Which side chains a minibinder needs against a bacterial RelE/ParE-family toxin

The target is a type II toxin-antitoxin system RelE/ParE family toxin from bacteria.

Target sequence: MPYTVEVLPTAREELAALPKNAQRKIAAKIDSLKEDPRPPDAKILKATAERLWRVRAGDYRIVYSIEDNRLVVLVIRVANRRDVYEGLEVLARRLVVWRGKQGRA
Starting minibinder sequence: SEDVLSPEQERILKRLYPRFKKKFDRKFRDFLKKNPGMAALAKPPPPSSDDDDDDDDDDDDDDPNSPEALYDDFMDPMTSDFLDRVSSKLSSS

This is the structural model for those sequences.
């Protein structure tokens, strides 16, 4: 049963800002996650609570979470490898905002 | 952007991120000294053009000793430690 992909608005903006060939490569990788959200090249980037995964698309990294109960892959960040890791404050802020929307109580 | 962090969430990040960044910068500098070839991977990729016919990125990801793999092996634990710490502080309230 294939997964549905959702993309955070900020991640959608990141994808749209990339060169067209990068967008195509990343979109193809995201489409493959619909069929297998845990491919051989996927790594767990955050192991606790809100588990995050990372896959490669060339020089780019796609950071996502998997909601198996809803069959949803949520794309949280798209950036080149330097920006994903060195811009970690951005990812942390998105994680905080995303958690707030899911459980504001 | 569209959502705003609460004052408590902002306080947590403002405390945790500079400490992480200081630790990261020191370890990354040492990593680059020990691995001079990694400097190219730390730079932004060159502007893309129609050079996609040299598209070997996804097909060559099986080498655990490649520069790309070693770079990720350094970065992934640092990232994980920080994100888990942020989540822990948000949950301890």
């Amino acid at each position: 049963m294939p997964y549905t992909v959702e993309v955070l608005p900020t991640a959608r903006e990141e994808l749209a800002a990339l060169p067209k060939n990068a967008q195509r490569k990343i979109a193809a990788k995201i489409d493959s996650l619909k069929e297998d959200p845990r491919p051989p090249d996927a790594k767990i980037l955050k192991a606790t609570a809100e588990r995050l995964w990372r896959v490669r698309a060339g020089d780019y990294r796609i950071v996502y979470s998997i909601e198996d109960n809803r069959l949803v892959v949520l794309v949280i960040r798209v950036a080149n490898r330097r920006d994903v890791y060195e811009g970690l404050e951005v990812l942390a802020r998105r994680l905080v905002v995303w958690r707030g929307k899911q459980g504001r109580a | 952007s569209e959502d705003v962090l609460s004052p408590e969430q902002e306080r947590i990040l403002k405390r945790l991120y500079p400490r992480f960044k200081k630790k990261f910068d020191r370890k990354f500098r040492d990593f680059l000294k020990k691995n001079p070839g990694m400097a190219a991977l730390a730079k932004p990729p060159p502007p893309s053009s129609d050079d996609d016919d040299d598209d070997d990125d996804d097909d060559d990801d099986d080498d655990p000793n490649s520069p790309e793999a070693l770079y990720d092996d350094f970065m992934d634990p640092m990232t994980s430690d920080f994100l888990d710490r942020v989540s822990s502080k948000l949950s301890s309230s």

Everything below, structures and outcomes alike, was computed by models; none of it was measured at the bench.

1. The first mutant carried Q9L, F24S, D72E and D84A, and its parent sequence was the starting design. In terms of binding, Q9L + F24S + D72E + D84A was predicted to be a step backward from the parent sequence, which therefore stayed in place. On helix 1, the binder's F24 had rested against the target's E86, and S24 reached nothing steadily. On helix 3, D84 had hydrogen-bonded to the target's T48, and A84 kept only a faint contact there. E72 held on to the salt bridges that D72 made with the target's R54, R56 and R61, but its hydrogen bond to Y85 became simple packing. L9 still lay on V96 and added R93. The small side chains at 24 and 84 probably gave up useful contact, though the mix doesn't show which one mattered.

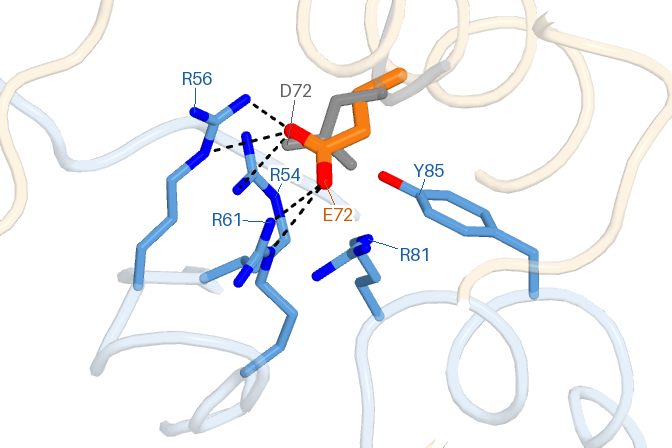
Close-up of D72E, with the old side chain in gray, the new one in orange and the target's R54, R56, R61, R81 and Y85 in blue. Each close-up shows one of several predicted models, with close polar atoms joined by dashes; the text counts only contacts that most of the models share.

2. The next mutant combined A42L, P44R, S48G and D84S. The complex between the target and the A42L + P44R + S48G + D84S variant was predicted to bind as tightly as the parent sequence, so nothing was carried forward. The binder's R44, in a loop, swapped packing against the target's R82 for a salt bridge with D83. S84 lost the hydrogen bond that D84 had made to T48. L42 kept the backbone hydrogen bond to R82, and G48 lost a slight contact near P19 and N21. The whole modelled pose also shifted, bringing the binder's Y17, K21 and F24 onto the target's Y85. These gains may have offset the losses, but with the pose moving, that is only a guess.

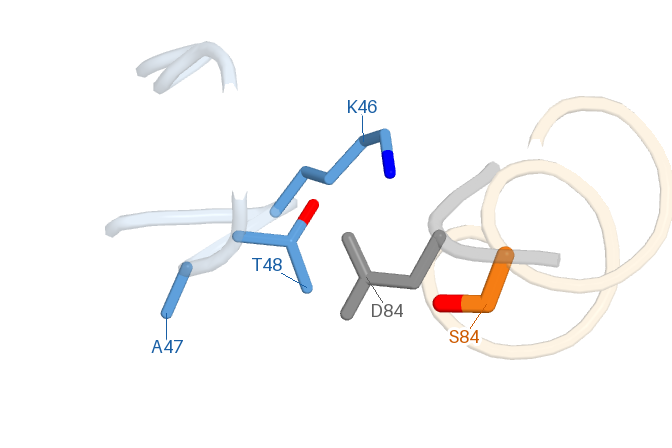
Close-up of D84S, with the target's K46, A47 and T48 drawn.

3. Here the changes were L41D, D57Q, A69E and L83Q. Binding strength for the L41D + D57Q + A69E + L83Q variant was predicted to be far lower than for the parent sequence, which was kept. The model couldn't place this mutant with any confidence, so there are no new contacts to read. In the parent sequence, the binder's L83 on helix 3 sat against the target's K46, L88, L91 and A92, L41 lay on R81 and also hydrogen-bonded to it through its backbone, and D57 paired with K25. A polar side chain at 83, facing a largely greasy patch, is a likely part of the trouble, but the four changes can't be separated.

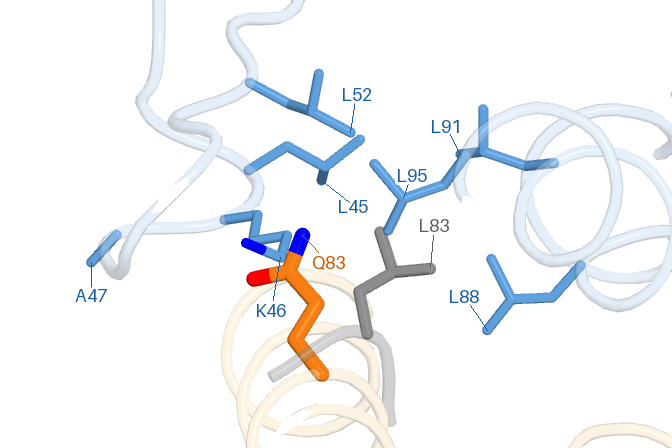
Close-up of L83Q, with the variant laid onto the earlier design's pose and the target's L45, K46, A47, L52, L88, L91 and L95 drawn.

4. This mutant brought together A42L, S49D and P77A. In terms of binding, A42L + S49D + P77A was predicted to be an improvement over the parent sequence, and it became the new parent. The direct contacts don't explain why. The binder's residue 42 lost its backbone hydrogen bond to the target's R82, residue 49 lost its backbone hydrogen bond to N21, and residue 77 had no steady contact before or after. Elsewhere, Y17 and K21 now lay on the target's Y85, and F24 moved from E86 to V84. One possible reason lies within the binder: proline fits poorly inside a helix and alanine fits well, so P77A may have steadied helix 3.

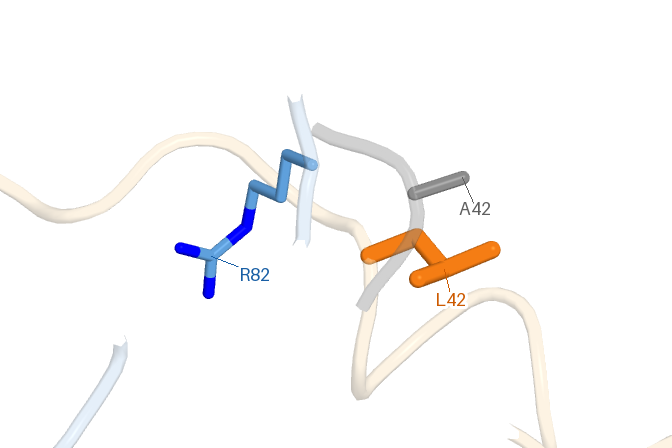
Close-up of A42L, with the target's R82 drawn.

5. The changes this time were D51Y, D54Q, D76R and S80A. The complex between the target and the D51Y + D54Q + D76R + S80A variant was predicted to bind less tightly than the parent sequence, so the parent stayed. On helix 3, the binder's D76 had formed a salt bridge with the target's R54 while packing on L45. R76 still packed on L45 but now sat close to K43, another positive charge. A80 rested on K46, and the two loop changes made little or no contact. Reversing the charge at 76, next to a basic stretch of the target, is the likeliest cost.

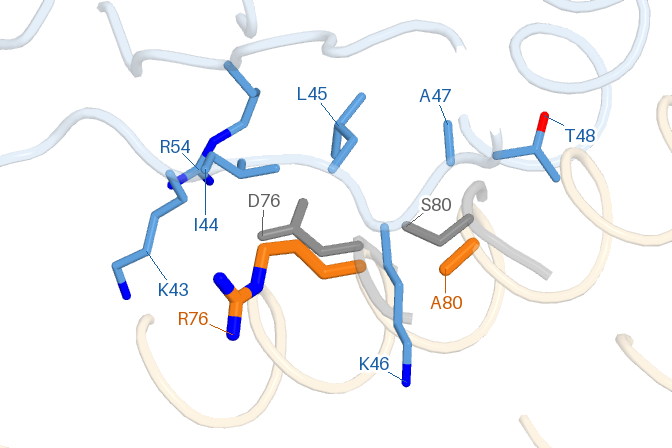
Close-up of D76R and S80A, with the target's K43, I44, L45, K46, A47, T48 and R54 drawn.

6. K43E, D72Q and S87Q were tried together. Binding strength for the K43E + D72Q + S87Q variant was predicted to be lower than for the parent sequence, which was retained. The binder's D72 had formed salt bridges with the target's R54, R56 and R61; Q72 still lay against R54 and R61 but kept only a hydrogen bond to R61. S87 had hydrogen-bonded to R99, and Q87 merely came near A49, E50 and R99. The binder's residue 43 kept its backbone hydrogen bond to R82. The weaker polar contacts at 72 and 87 may both have contributed, and nothing here separates them.

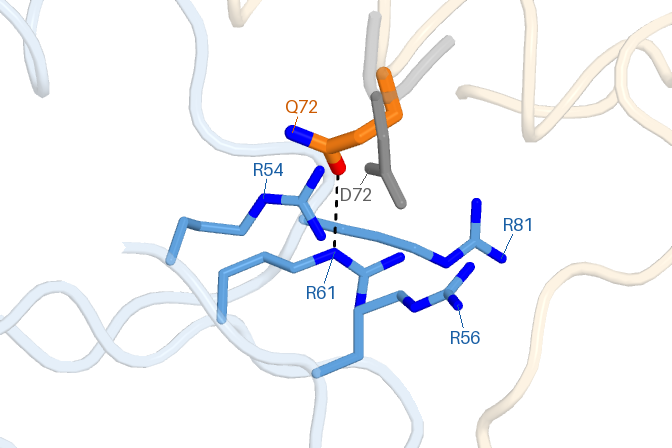
Close-up of D72Q, with the target's R54, R56, R61 and R81 drawn.

7. This mutant had L41W, P45Y and F82S. In terms of binding, L41W + P45Y + F82S was predicted to be a very large step backward from the parent sequence, which was kept. Again the model gave no trustworthy placement, so only the old contacts can be described. The binder's F82 on helix 3 had covered the target's L88 and A92, P45 had touched R82, and L41 had made backbone hydrogen bonds to R81 and R82. Replacing a large aromatic side chain with a small polar serine on a hydrophobic surface probably hurt, though the two loop-side changes may have added to it.

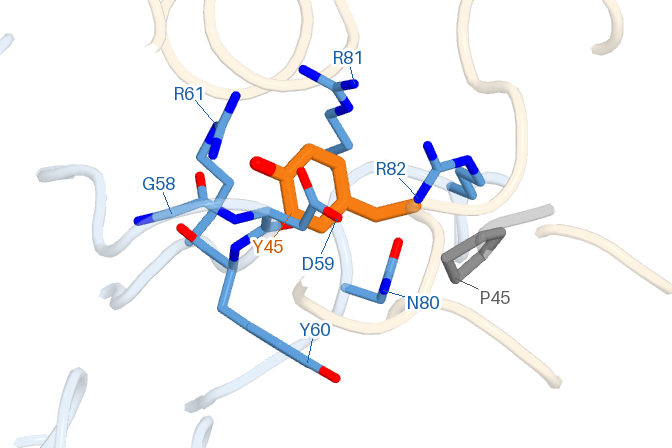
Close-up of P45Y, with the variant laid onto the earlier design's pose and the target's G58, D59, Y60, R61, N80, R81 and R82 drawn.

8. Next came E10R, L13S, E68G and S80N. The complex between the target and the E10R + L13S + E68G + S80N variant was predicted to bind less tightly than the parent sequence, so none of the changes was kept. The binder's E10 on helix 1 lost its salt bridge with the target's R93 on becoming arginine. E68 had paired with R61 and R81, and G68 only grazed R81. S13 stayed in slight contact with its old neighbors, while N80 gained a hydrogen bond to the backbone of K46. Putting a positive charge opposite R93 is a plausible cause, but the changes at 13 and 68 came along with it.

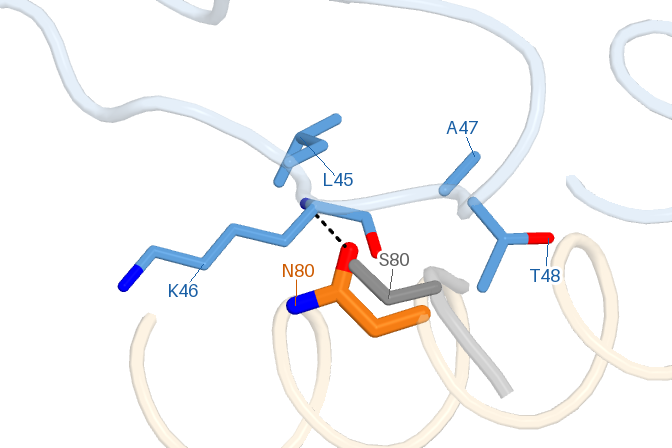
Close-up of S80N, with the target's L45, K46, A47 and T48 drawn.

9. D25E, D72N and M75A made up this mutant. Binding strength for the D25E + D72N + M75A variant was predicted to be level with the parent sequence, so the parent stayed. The binder's N72 gave up the salt bridges with the target's R54, R56 and R61, packing on R56 and hydrogen-bonding to R81 instead. A75 still touched V84, and residue 25 had no steady contact either way. Nearby, D76 gained a salt bridge with R61 and T79 a hydrogen bond to it, while E68 lost its own. Those neighbors may have made up for the missing charge at 72.

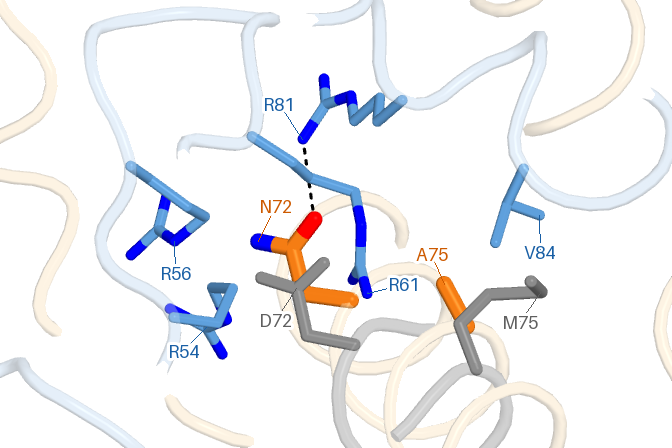
Close-up of D72N and M75A, with the target's R54, R56, R61, R81 and V84 drawn.

10. The changes here were Y17A, D54H and D84N. In terms of binding, Y17A + D54H + D84N was predicted to be an improvement over the parent sequence, and the mutant took its place. The binder's Y17 had packed on the target's Y85 and E89, with its side chain hydrogen-bonded to the backbone of Y85. A17 kept E89 and used its own backbone to hydrogen-bond to Y85. On helix 3, D84 had only brushed A47, whereas N84 lay against it and hydrogen-bonded to its backbone. H54 made no steady contact. The new bond from a neutral amide at 84 may be the main benefit, but that change wasn't tested alone.

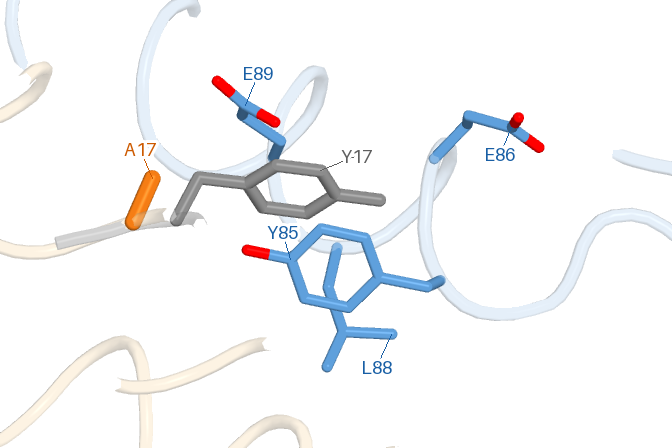
Close-up of Y17A, with the target's Y85, E86, L88 and E89 drawn.

11. This mutant joined D53E, D72E and L83F. The complex between the target and the D53E + D72E + L83F variant was predicted to bind far less tightly than the parent sequence, which was kept. The binder's E72 still had salt bridges, now with the target's R54 and R56 rather than R56 and R61. F83 stayed on T48 and L95 but traded A92 for R99. Next to it, S80 and N84 lost their hydrogen bonds to the backbones of K46 and A47. The larger ring at 83 may have pushed these neighbors out of place, although D72E was present too.

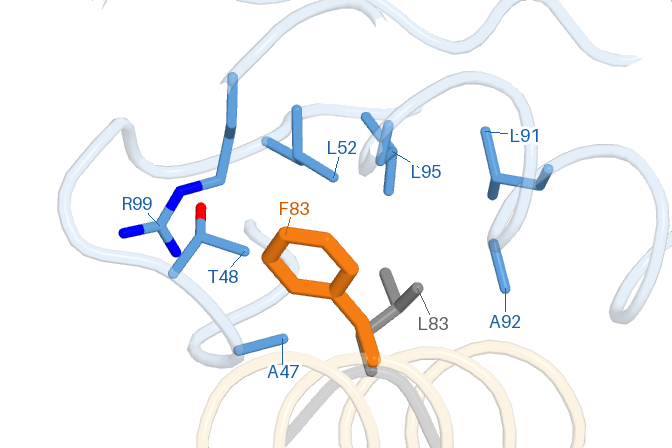
Close-up of L83F, with the target's A47, T48, L52, L91, A92, L95 and R99 drawn.

12. L5I, A17L, F20Y and N84G were combined next. Binding strength for the L5I + A17L + F20Y + N84G variant was predicted to be lower than for the parent sequence, so the parent was retained. The binder's residues 5, 17 and 20 kept essentially the same target neighbors. The visible difference was at 84, where asparagine's hydrogen bond to the backbone of the target's A47 disappeared and glycine left only a slight contact. Losing that side chain is the most likely reason, without ruling out the others.

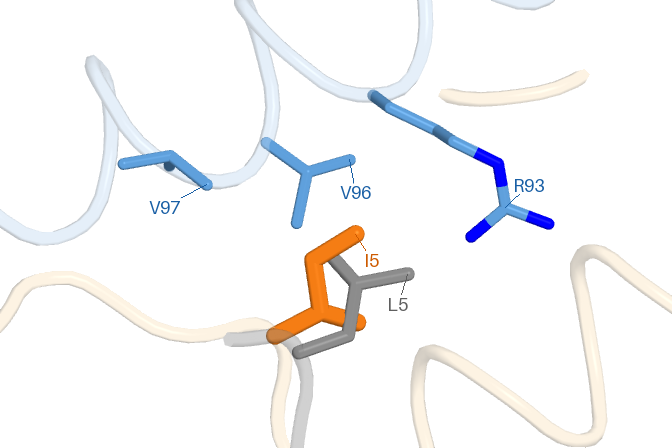
Close-up of L5I, with the target's R93, V96 and V97 drawn.

13. The changes were F20L, K21L and D76N. In terms of binding, F20L + K21L + D76N was predicted to be a step backward from the parent sequence, which stayed. The binder's N76 lost the salt bridge with the target's R54 and gained a hydrogen bond to the backbone of I44, still resting on L45. L20 dropped F20's light contact with Y85 and L88, while L21 kept Y85 and added L88. The missing negative charge at 76 is a reasonable explanation, with F20L a possible contributor.

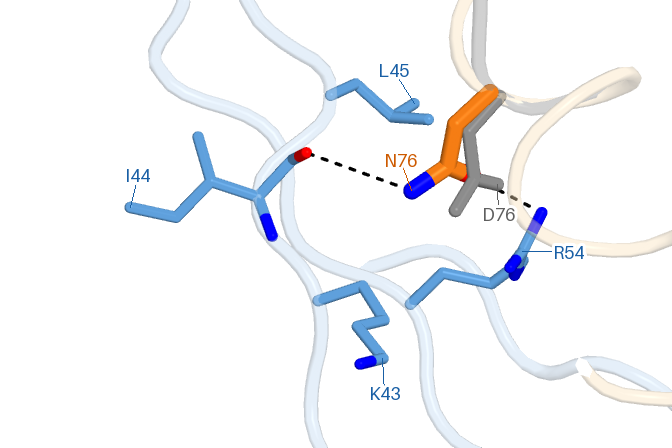
Close-up of D76N, with the target's K43, I44, L45 and R54 drawn.

14. This mutant contained K21R, P46L, E68V and S80V. The complex between the target and the K21R + P46L + E68V + S80V variant was predicted to bind more tightly than the parent sequence, and it became the new parent. The binder's R21 stayed on the target's Y85, and L46 had no steady contact. V68 gave up salt bridges with R61 and R81 but still packed on R56. V80 swapped a hydrogen bond to the backbone of K46 for packing on L45 and K46, and N84 now hydrogen-bonded to T48. Greasy contact between V80 and L45 may have helped, though four changes share the result.

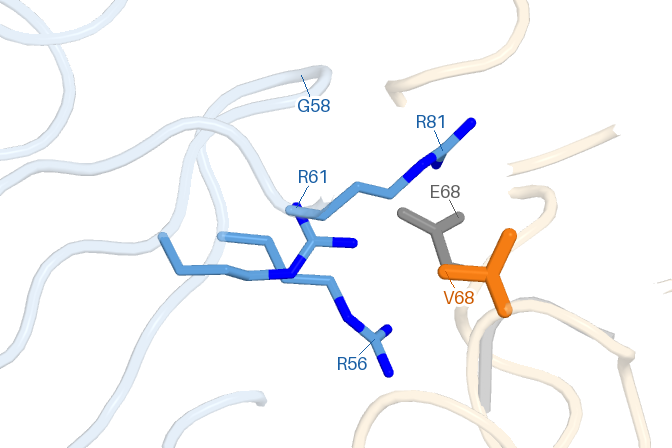
Close-up of E68V, with the target's R56, G58, R61 and R81 drawn.

15. D3N, R21Y and Y71E were introduced together. Binding strength for the D3N + R21Y + Y71E variant was predicted to be far lower than for the parent sequence, so the parent stayed. The binder's N3 lost the salt bridge with the target's K101 and lay on V97. Y21 actually gained contacts, including hydrogen bonds to the backbones of Y85 and E89. E71 formed a salt bridge with R81 but lost the hydrogen bond Y71 had made to that residue's backbone. Losing the aromatic ring at 71 may have cost more than the new charge pair returned, but the contacts don't account for so large a drop.

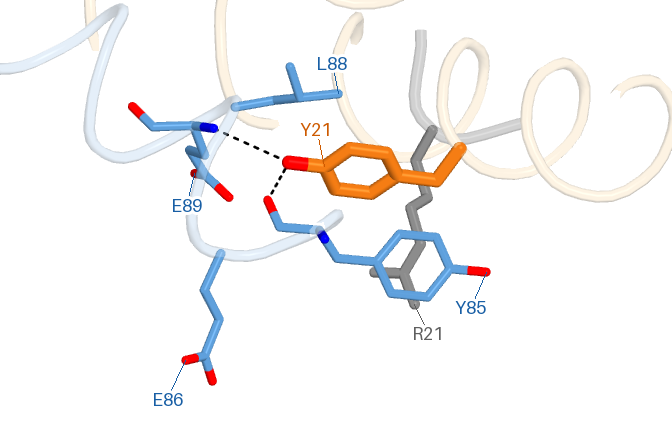
Close-up of R21Y, with the target's Y85, E86, L88 and E89 drawn.

16. S48G, D51P and D57A all fell in the binder's long loop. In terms of binding, S48G + D51P + D57A was predicted to be neither a gain nor a loss relative to the parent sequence, which was kept. None of the three residues had a steady target contact in the parent, and afterward only P51 came near anything, the target's D59. The salt bridge between the binder's D3 and the target's K101 vanished, while F82 picked up E89. The simplest reading is that these loop positions carry little of the interface.

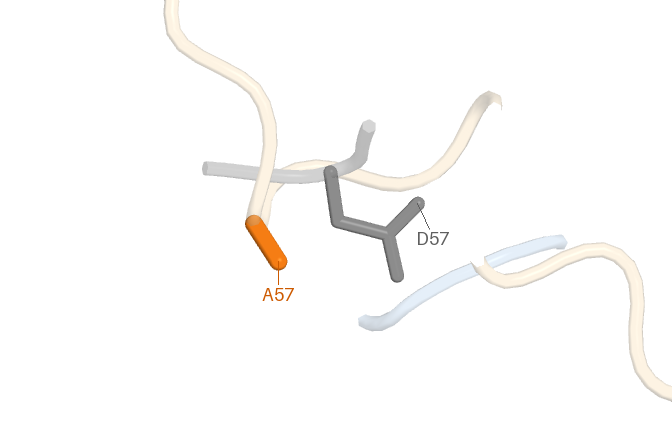
Close-up of D57A, with the old binder laid onto the new pose and no target residue close enough to be drawn.

17. E2P, P44R and N84T came next. The complex between the target and the E2P + P44R + N84T variant was predicted to bind as tightly as the parent sequence, so the parent stayed. The binder's T84 lost the hydrogen bonds to the target's T48 but made one to the backbone of A47. R44 gained a backbone hydrogen bond to R82, and P2 lost a faint contact with V97 and K101. Threonine can still hydrogen-bond, which may be why the change at 84 was tolerated.

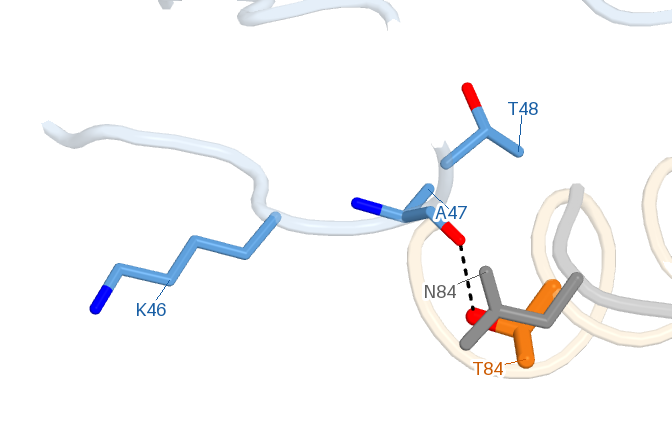
Close-up of N84T, with the target's K46, A47 and T48 drawn.

18. The last mutant had F20M, D76Y and L83V. Binding strength for the F20M + D76Y + L83V variant was predicted to be far lower than for the parent sequence, which was kept. The binder's Y76 hydrogen-bonded to the backbones of the target's I44 and K46 but lost the salt bridge with R54. V83 kept L95 and gained T48, yet no longer reached A47 or A92. M20 made only a light contact with Y85. Losing the charge at 76 probably mattered, and the smaller side chain at 83 may have added to it.

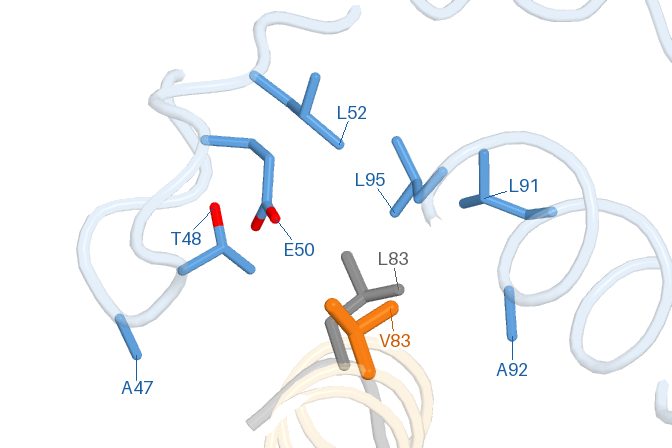
Close-up of L83V, with the target's A47, T48, E50, L52, L91, A92 and L95 drawn.

The best design overall was therefore the K21R + P46L + E68V + S80V mutant, which also carries the changes kept earlier: A42L, S49D and P77A, then Y17A, D54H and D84N. It was predicted to bind far better than the starting design.

Final minibinder sequence: SEDVLSPEQERILKRLAPRFRKKFDRKFRDFLKKNPGMAALLKPPLPSDDDDDHDDDDDDDDDPNSPVALYDDFMDAMTVDFLNRVSSKLSSS

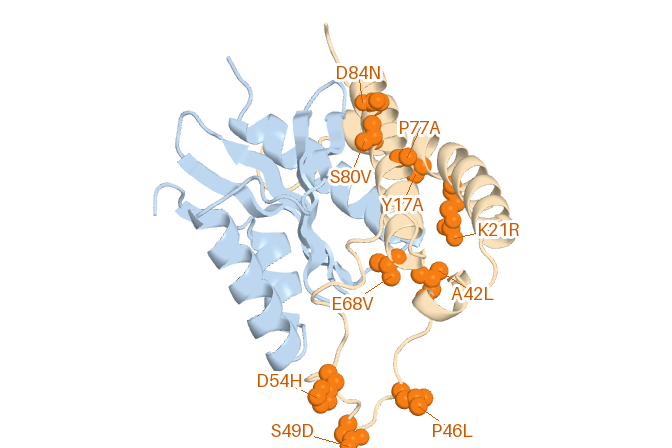
The whole final complex, with the target in pale blue, the binder in pale orange and the side chains that differ from the start as orange spheres.

What does this target want from a binder? The predictions favor a third helix that is greasy on one side and acidic on another. Positions 82 and 83 face the target's L88, A92 and L95, and they seem to need F82 and L83. Glutamine, phenylalanine and valine at 83 all appeared in mutants with large predicted losses, as did serine at 82, always alongside other changes. V80, against L45 and K46, belongs to the best design.

Facing the target's arginines, an aspartate at 76 looks most valuable: arginine, asparagine and tyrosine there all came with predicted losses. D72 also pairs with this patch but is less clear-cut, since asparagine was tolerated in one combination while glutamine and glutamate sat in weaker mutants. Not every acid is needed, because E68V was part of a predicted gain. At 84, a side chain that can hydrogen-bond near A47 and T48 is the safer choice; asparagine is in the best design and threonine held level.

On the first helix, the predictions favor keeping E10 opposite R93 and F20 near Y85, while a small alanine at 17 is acceptable. The loop from 48 to 57 looks forgiving. Above all, avoid placing positive charge against the target's K43, R54 or R93, polar side chains on its greasy helix, and several changes at once when you want to know which one mattered.